# A minibinder for a Bacillus cereus EndoU domain-containing protein

The target is an EndoU domain-containing protein from Bacillus cereus.

Target sequence: MRRNRLIGFELEIKVLQVCEVNPENGVYRAKVKVGDQVKGAPSTFFPNDWSRTEVLKAIEEAYGNARFQAGSSNAYIGVTSNGMKIRMFLTPNRKIILAFPIYKR

Starting binder: QKETFEEFFVRMMRNYGEPDEEEFHLIDYLINAANRYKDEGLSFKEARRKLRKEARRRAKKYNKAHDELVDLILSRLYPDLQ

All structures and binding effects here are computed rather than measured, and only experiments could confirm them.

## The binder's first loop and surrounding helices

How does R14Q+E18F affect the predicted favourability of binding? It goes up, and this variant becomes the parent, the design that receives further mutations. In helix 1, Arg14 hydrogen-bonds to the backbone of target Asn48 and Trp50, whereas Gln14 keeps the Trp50 bond and rests against Val55. In the following loop, Phe18 gives up the glutamate's hydrogen bonds to target Thr44 and salt bridge to Arg87, lying instead against Lys39 and Phe100. Nonpolar contact may suit this spot, but neither mutation can be credited alone.

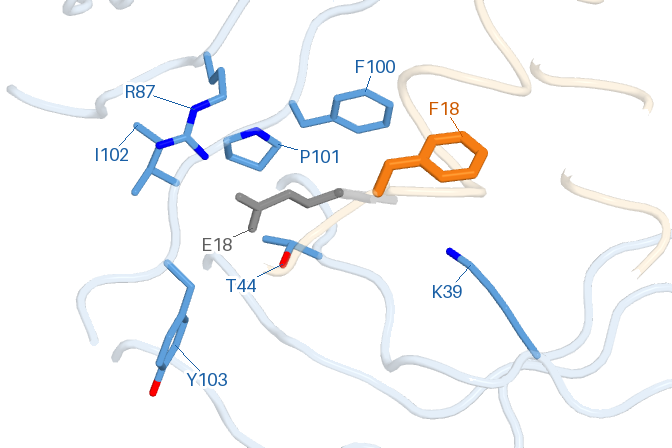
E18F is shown near target Lys39, Thr44, Arg87 and Phe100, with the old side chain gray, the new one orange and target residues blue. Throughout, dashed lines are the polar contacts of just the one model drawn; the text counts only contacts that most of the models share.

How, does L69F change binding? It leaves predicted binding about as it is, so the parent stays. Leucine and phenylalanine both reach target Leu98 from helix 4, and the larger ring finds no further partner.

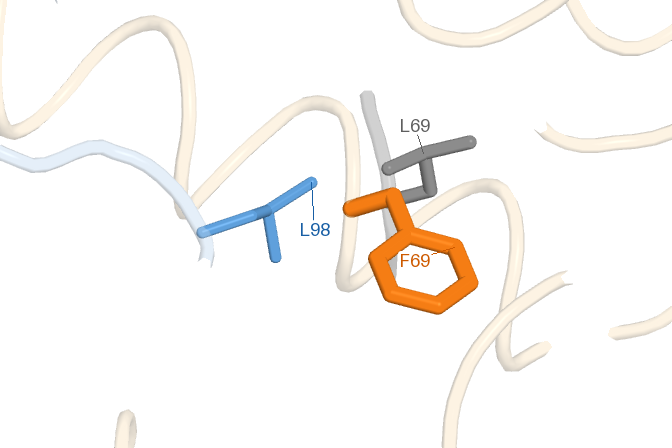
L69F is shown beside target Leu98.

Is it true or false that F24H+I27P is predicted to bind less tightly than the parent? True, and the pair is dropped. In helix 2, Phe24 spreads across target Gln69, Ser72, Ala75, Arg87 and Phe89, while the smaller, more polar His24 retains only Arg87. Pro27 touches target Phe89 and Leu98 just as isoleucine does, but proline tends to disrupt helices. Either mutation could be responsible.

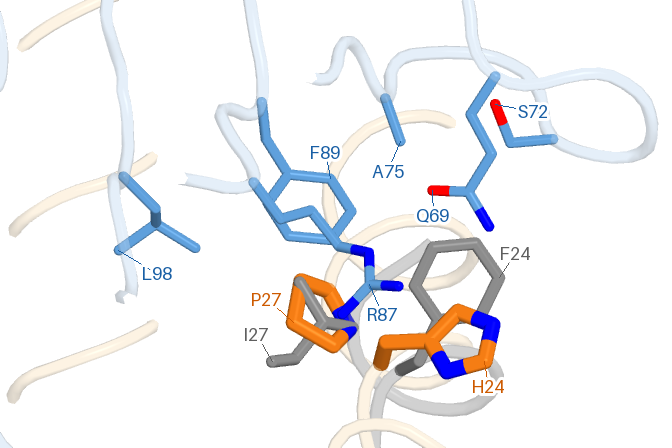
F24H+I27P is shown with target Gln69, Ser72, Ala75, Arg87, Phe89 and Leu98.

Does F18W bind less or more avidly than the parent? About equally in the prediction, so Phe18 remains. Phenylalanine sits against target Lys39 and Phe100, whereas tryptophan only grazes these and nearby Ser43, Thr44 and Leu98. The extra bulk seems to be tolerated without being useful.

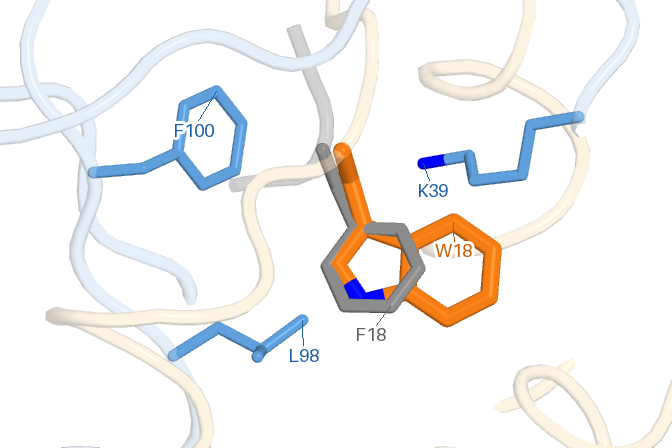
F18W is shown with target Lys39, Leu98 and Phe100.

## Helix 4 of the binder

What does K64L+L72Y do to the computed favourability of binding? It goes down, and the parent is retained. Lys64 touches target Leu11 and makes a backbone hydrogen bond to Gln37, both of which Leu64 trades for contact with Lys39. Tyr72 keeps the leucine's contact with target Leu98 and adds packing and a hydrogen bond to the backbone at Ile97. Binder Ala65 also leaves target Val34. The losses around position 64 may outweigh the tyrosine's gains, though the two effects cannot be separated.

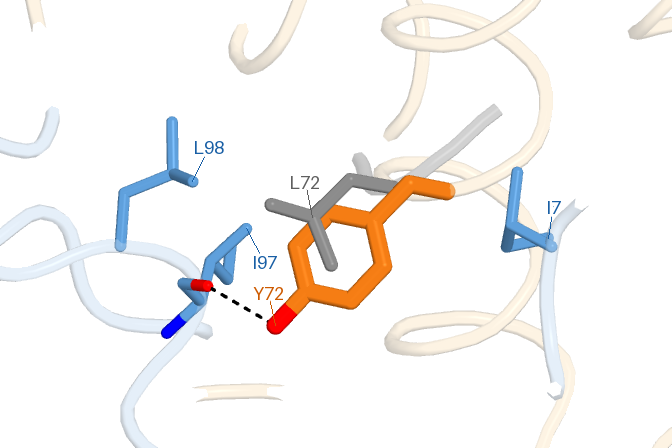
L72Y is shown with target Ile7, Ile97 and Leu98.

How, briefly, does E68K change binding? It boosts predicted binding and is carried into the new parent. Glu68 lies against target Phe9, whereas Lys68 forms a salt bridge with Glu12 and touches Val34. A positive charge plausibly suits this acidic neighbour better. The binder also shifts on the target, bringing its Phe5 onto target Ile96 and letting the backbone of its Phe18 hydrogen-bond to target Lys39 and Ser43, so the benefit may extend beyond the salt bridge.

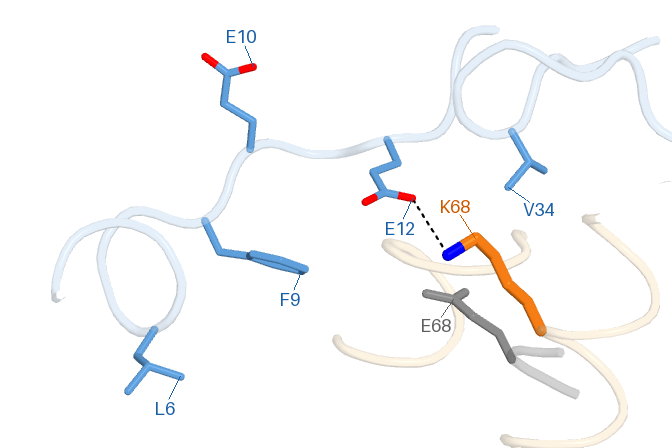
E68K is shown with target Phe9, Glu10, Glu12 and Val34.

## Around the binder's first loop

Is it true or false that D20L is predicted to bind more tightly than the parent? False; it binds less tightly in the model and is set aside. From the loop, Asp20 forms a salt bridge with target Arg29, hydrogen-bonds to Thr44 and touches Pro42. Leucine can make neither polar interaction and merely brushes Lys39. The binder moves, and its Phe5 loses target Leu56 and Ile96. The aspartate probably helps fix the loop in place.

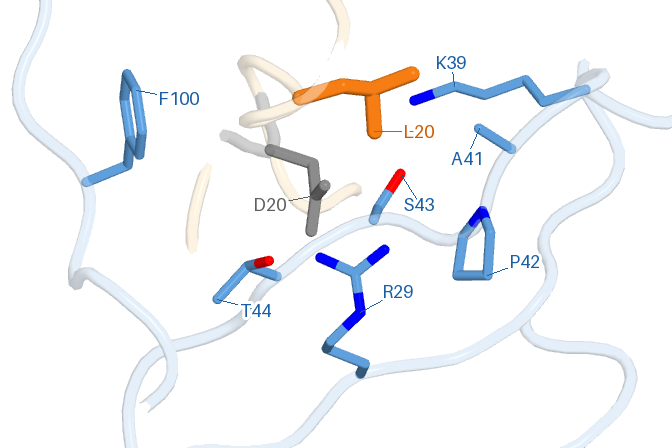
D20L is shown with target Arg29, Lys39, Pro42 and Thr44.

Is Q14N+D28V expected to bind less or more avidly than the parent? Far less avidly, so neither mutation is kept. Gln14 now has only glancing contacts, and Asn14 actually gains packing and hydrogen bonds along target residues Phe9 to Ile13. In helix 2, however, Asp28 touches target Ser72 and Phe89 and hydrogen-bonds with Ser73 and Asn74, while Val28 keeps only Phe89. Losing that polar network is the likelier cause, although binder Pro19 also loses its backbone bond to target Thr44 and the mutations are not tested apart.

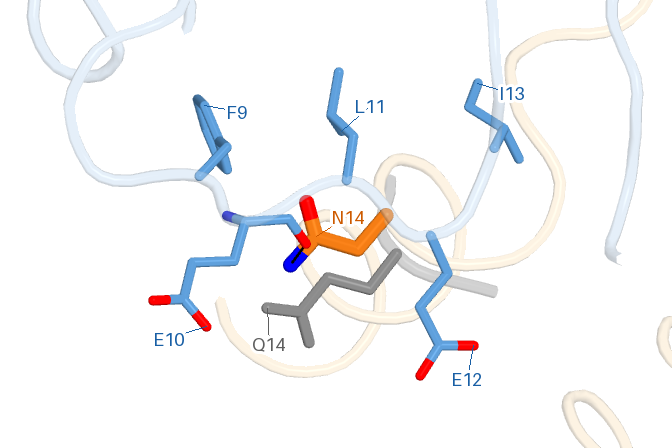
Q14N is shown beside the target stretch from Phe9 to Ile13.

How is the predicted favourability of binding affected by F18M? It goes up, making this variant the parent. Met18 preserves the backbone hydrogen bonds to target Lys39 and Ser43 and the phenylalanine's packing against Thr44, Phe45, Phe46 and Phe100. It adds packing on Ser43, and binder Met13 now reaches target Phe45. A flexible hydrophobic chain may fit this aromatic patch more closely than a rigid ring.

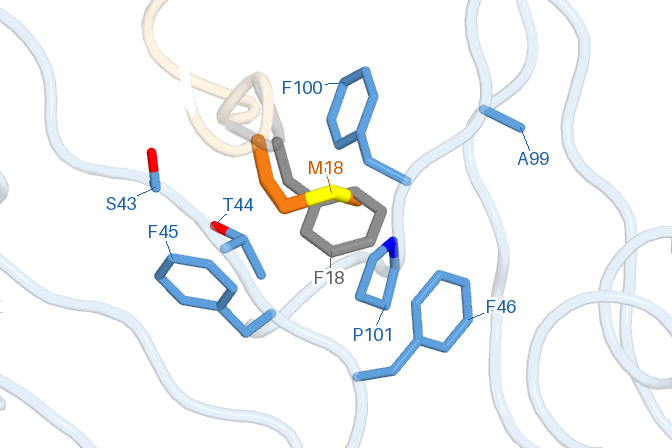
F18M is shown with target Ser43, Thr44, Phe45, Phe46 and Phe100.

In short, how does Q14R+P19L change binding? It erodes predicted binding severely, and the parent stands. Neither residue at position 14 makes firm contact: glutamine skims target Ile13, and arginine skims Phe45 and Trp50 to Arg52. Pro19 makes a backbone hydrogen bond with target Thr44 and rests on Leu98 and Phe100, whereas Leu19 hardly meets the surface. The binder shifts, and its Phe5 leaves target Leu56, Ile59 and Ile96. Proline's rigidity may shape the loop, but the arginine could share the blame.

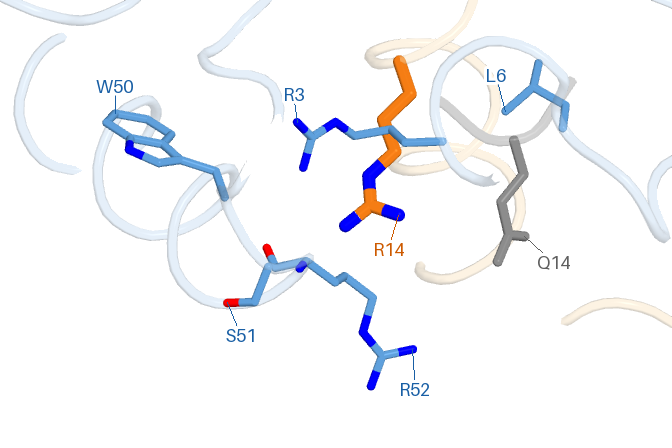
Q14R is shown near target Trp50, Ser51 and Arg52, with the old binder laid onto the new pose.

Is it true or false that M18R is predicted to bind less tightly than the parent? True, by a wide margin, so Met18 stays. Arginine loses the methionine's backbone hydrogen bonds and all its packing from target Ser43 to Phe46 and on Phe100, touching only Leu98 as the binder repositions. A charged group is probably ill suited to this aromatic patch near target Lys39, which fits the better predictions for phenylalanine, tryptophan and methionine.

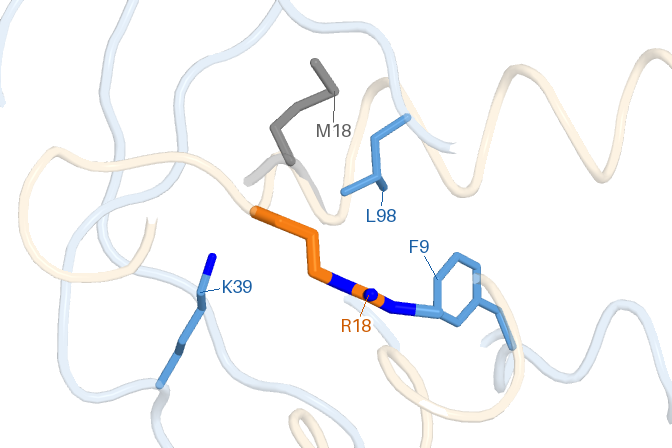
M18R is shown with target Phe9, Lys39 and Leu98, with the old binder laid onto the new pose.

## Helices 1 and 2 of the binder

Does I31Q bind less or more avidly than the parent? Less avidly, by prediction, and it is discarded. In helix 2, Ile31 nestles against target Asn74, Phe89 and Ile97. Glutamine adds hydrogen bonds to Asn74 and the backbone of Leu90 but loses Phe89. The new bonds apparently do not repay the cost of placing a polar amide among hydrophobic side chains.

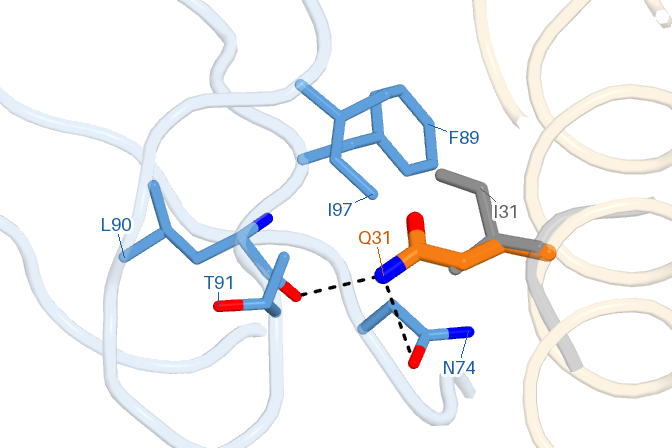
I31Q is shown with target Asn74, Phe89, Leu90 and Ile97.

What happens to the computed favourability of binding with E6R? It goes down sharply, so the parent keeps Glu6. This helix 1 glutamate lies against target Arg52 and Leu56 and forms a salt bridge with Arg52. Arginine keeps Leu56 and pairs with target Glu60 instead. The two salt bridges are evidently not interchangeable, perhaps because the new positive charge is also close to Arg52.

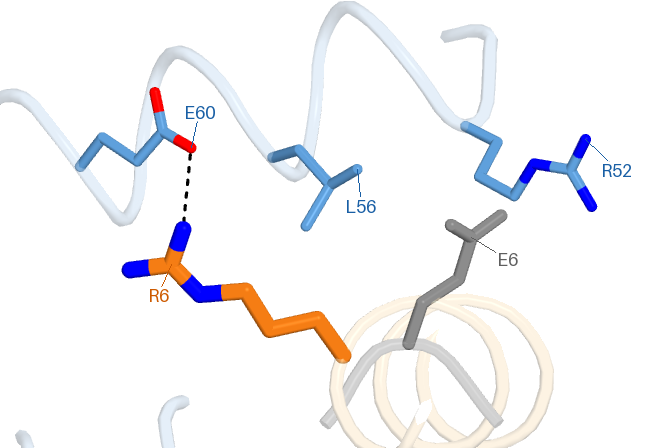
E6R is shown with target Arg52, Leu56 and Glu60.

How, does E23A change binding? It greatly erodes predicted binding and is not carried forward. Glu23, in helix 2, touches only target Ala41, and alanine makes no lasting contact. The binder shifts, breaking the salt bridge between its Glu6 and target Arg52. The small local loss does not explain so large an effect, though attraction to target Lys39, the glutamate's partner in the starting design, may matter.

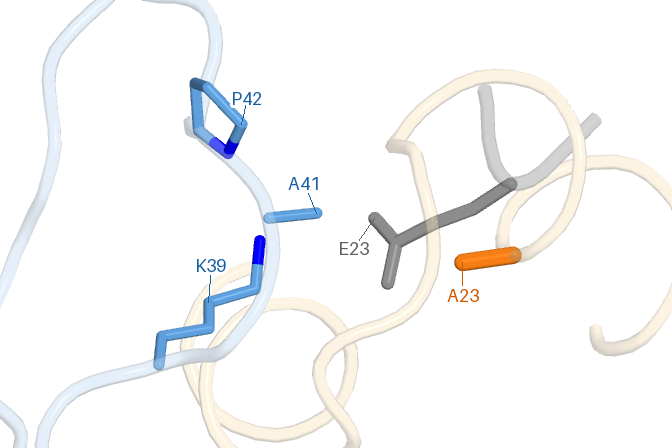
E23A is shown with target Lys39, Ala41 and Pro42.

Is it true or false that P19T+E21D is predicted to bind more tightly than the parent? False; modelled binding is weaker, and the parent stays. Thr19 exchanges the proline's contacts with target Thr44, Leu98 and Phe100 for one with Ala41. At the start of helix 2, Glu21 forms a salt bridge with target Arg87 and touches Ile102, while Asp21, equally charged but shorter, holds neither. The binder shifts and its Phe5 is dislodged, as in the other variant lacking Pro19, but here too a second mutation clouds the cause.

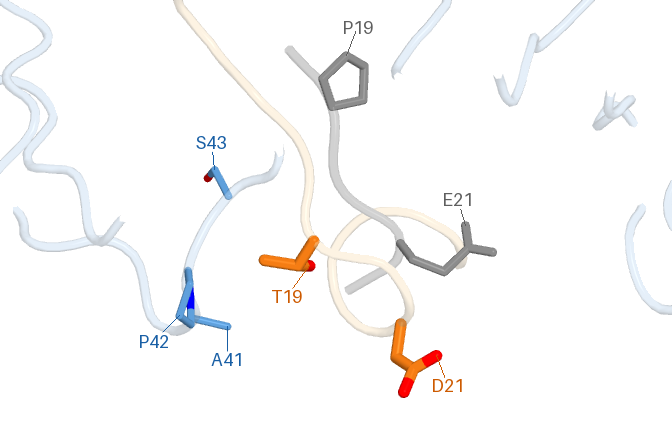
P19T+E21D is shown near target Ala41, Pro42 and Ser43, with the old binder laid onto the new pose.

Is Y16I expected to bind less or more avidly than the parent? Less avidly, so Tyr16 is kept. At the end of helix 1, the tyrosine lies against target Lys39, whereas Ile16 loses that contact and makes a backbone hydrogen bond to Ser43. Binder Asn63 also stops packing on target Gln37. An aromatic face probably suits the long lysine side chain better than a short, branched group does.

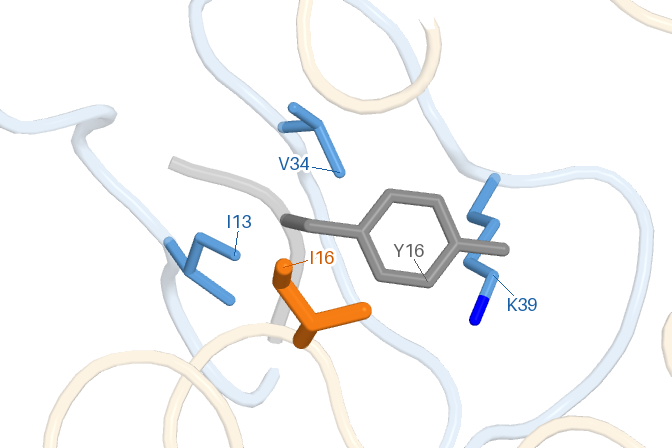
Y16I is shown with target Ile13, Val34 and Lys39.

## The whole interface

The best design overall carries R14Q+E18M+E68K. It is predicted to bind far better than the starting binder, with a confidently modelled interface.

Final binder: QKETFEEFFVRMMQNYGMPDEEEFHLIDYLINAANRYKDEGLSFKEARRKLRKEARRRAKKYNKAHDKLVDLILSRLYPDLQ

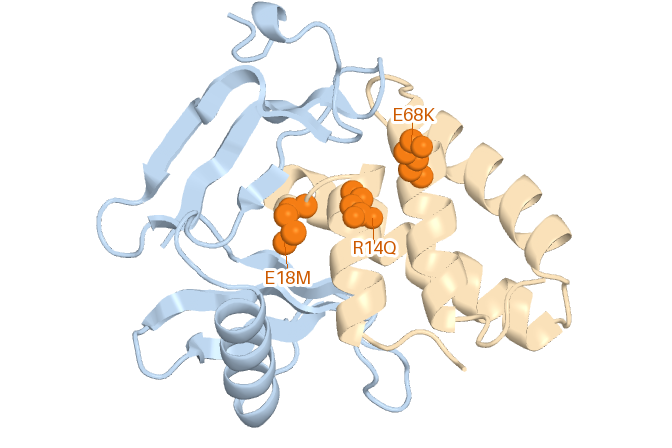
The final complex is shown with the target pale blue, the binder pale orange and the side chains that differ from the start as orange spheres.

What does this target want from a binder? The predictions favour hydrophobic side chains at the main packing sites. Binder Phe5 and Phe9 cover the target helix around Ile59, while binder Phe24, Ile27 and Ile31 gather around target Phe89. Position 18 does best with a flexible, uncharged methionine against target Phe45, Phe46 and Phe100. Beside it, an aromatic residue at 16 is preferred against target Lys39, and proline at 19 appears to support the backbone pairing with target Thr44.

They also favour well-placed acidic residues on the binder: Glu6 facing target Arg52, Asp20 facing Arg29, and Glu23 near Ala41. Paired mutations suggest keeping Glu21 for target Arg87 and Asp28 for the Ser73–Asn74 loop as well. Lysine is preferred to glutamate at binder position 68, although the final model retains its contact with target Val34 and not the salt bridge to Glu12.

Larger rings at binder positions 18 and 69 bring no predicted gain. The predictions argue against arginine at 6 or 18, a polar amide at 31, and nonpolar replacements for the acidic residues around the first loop.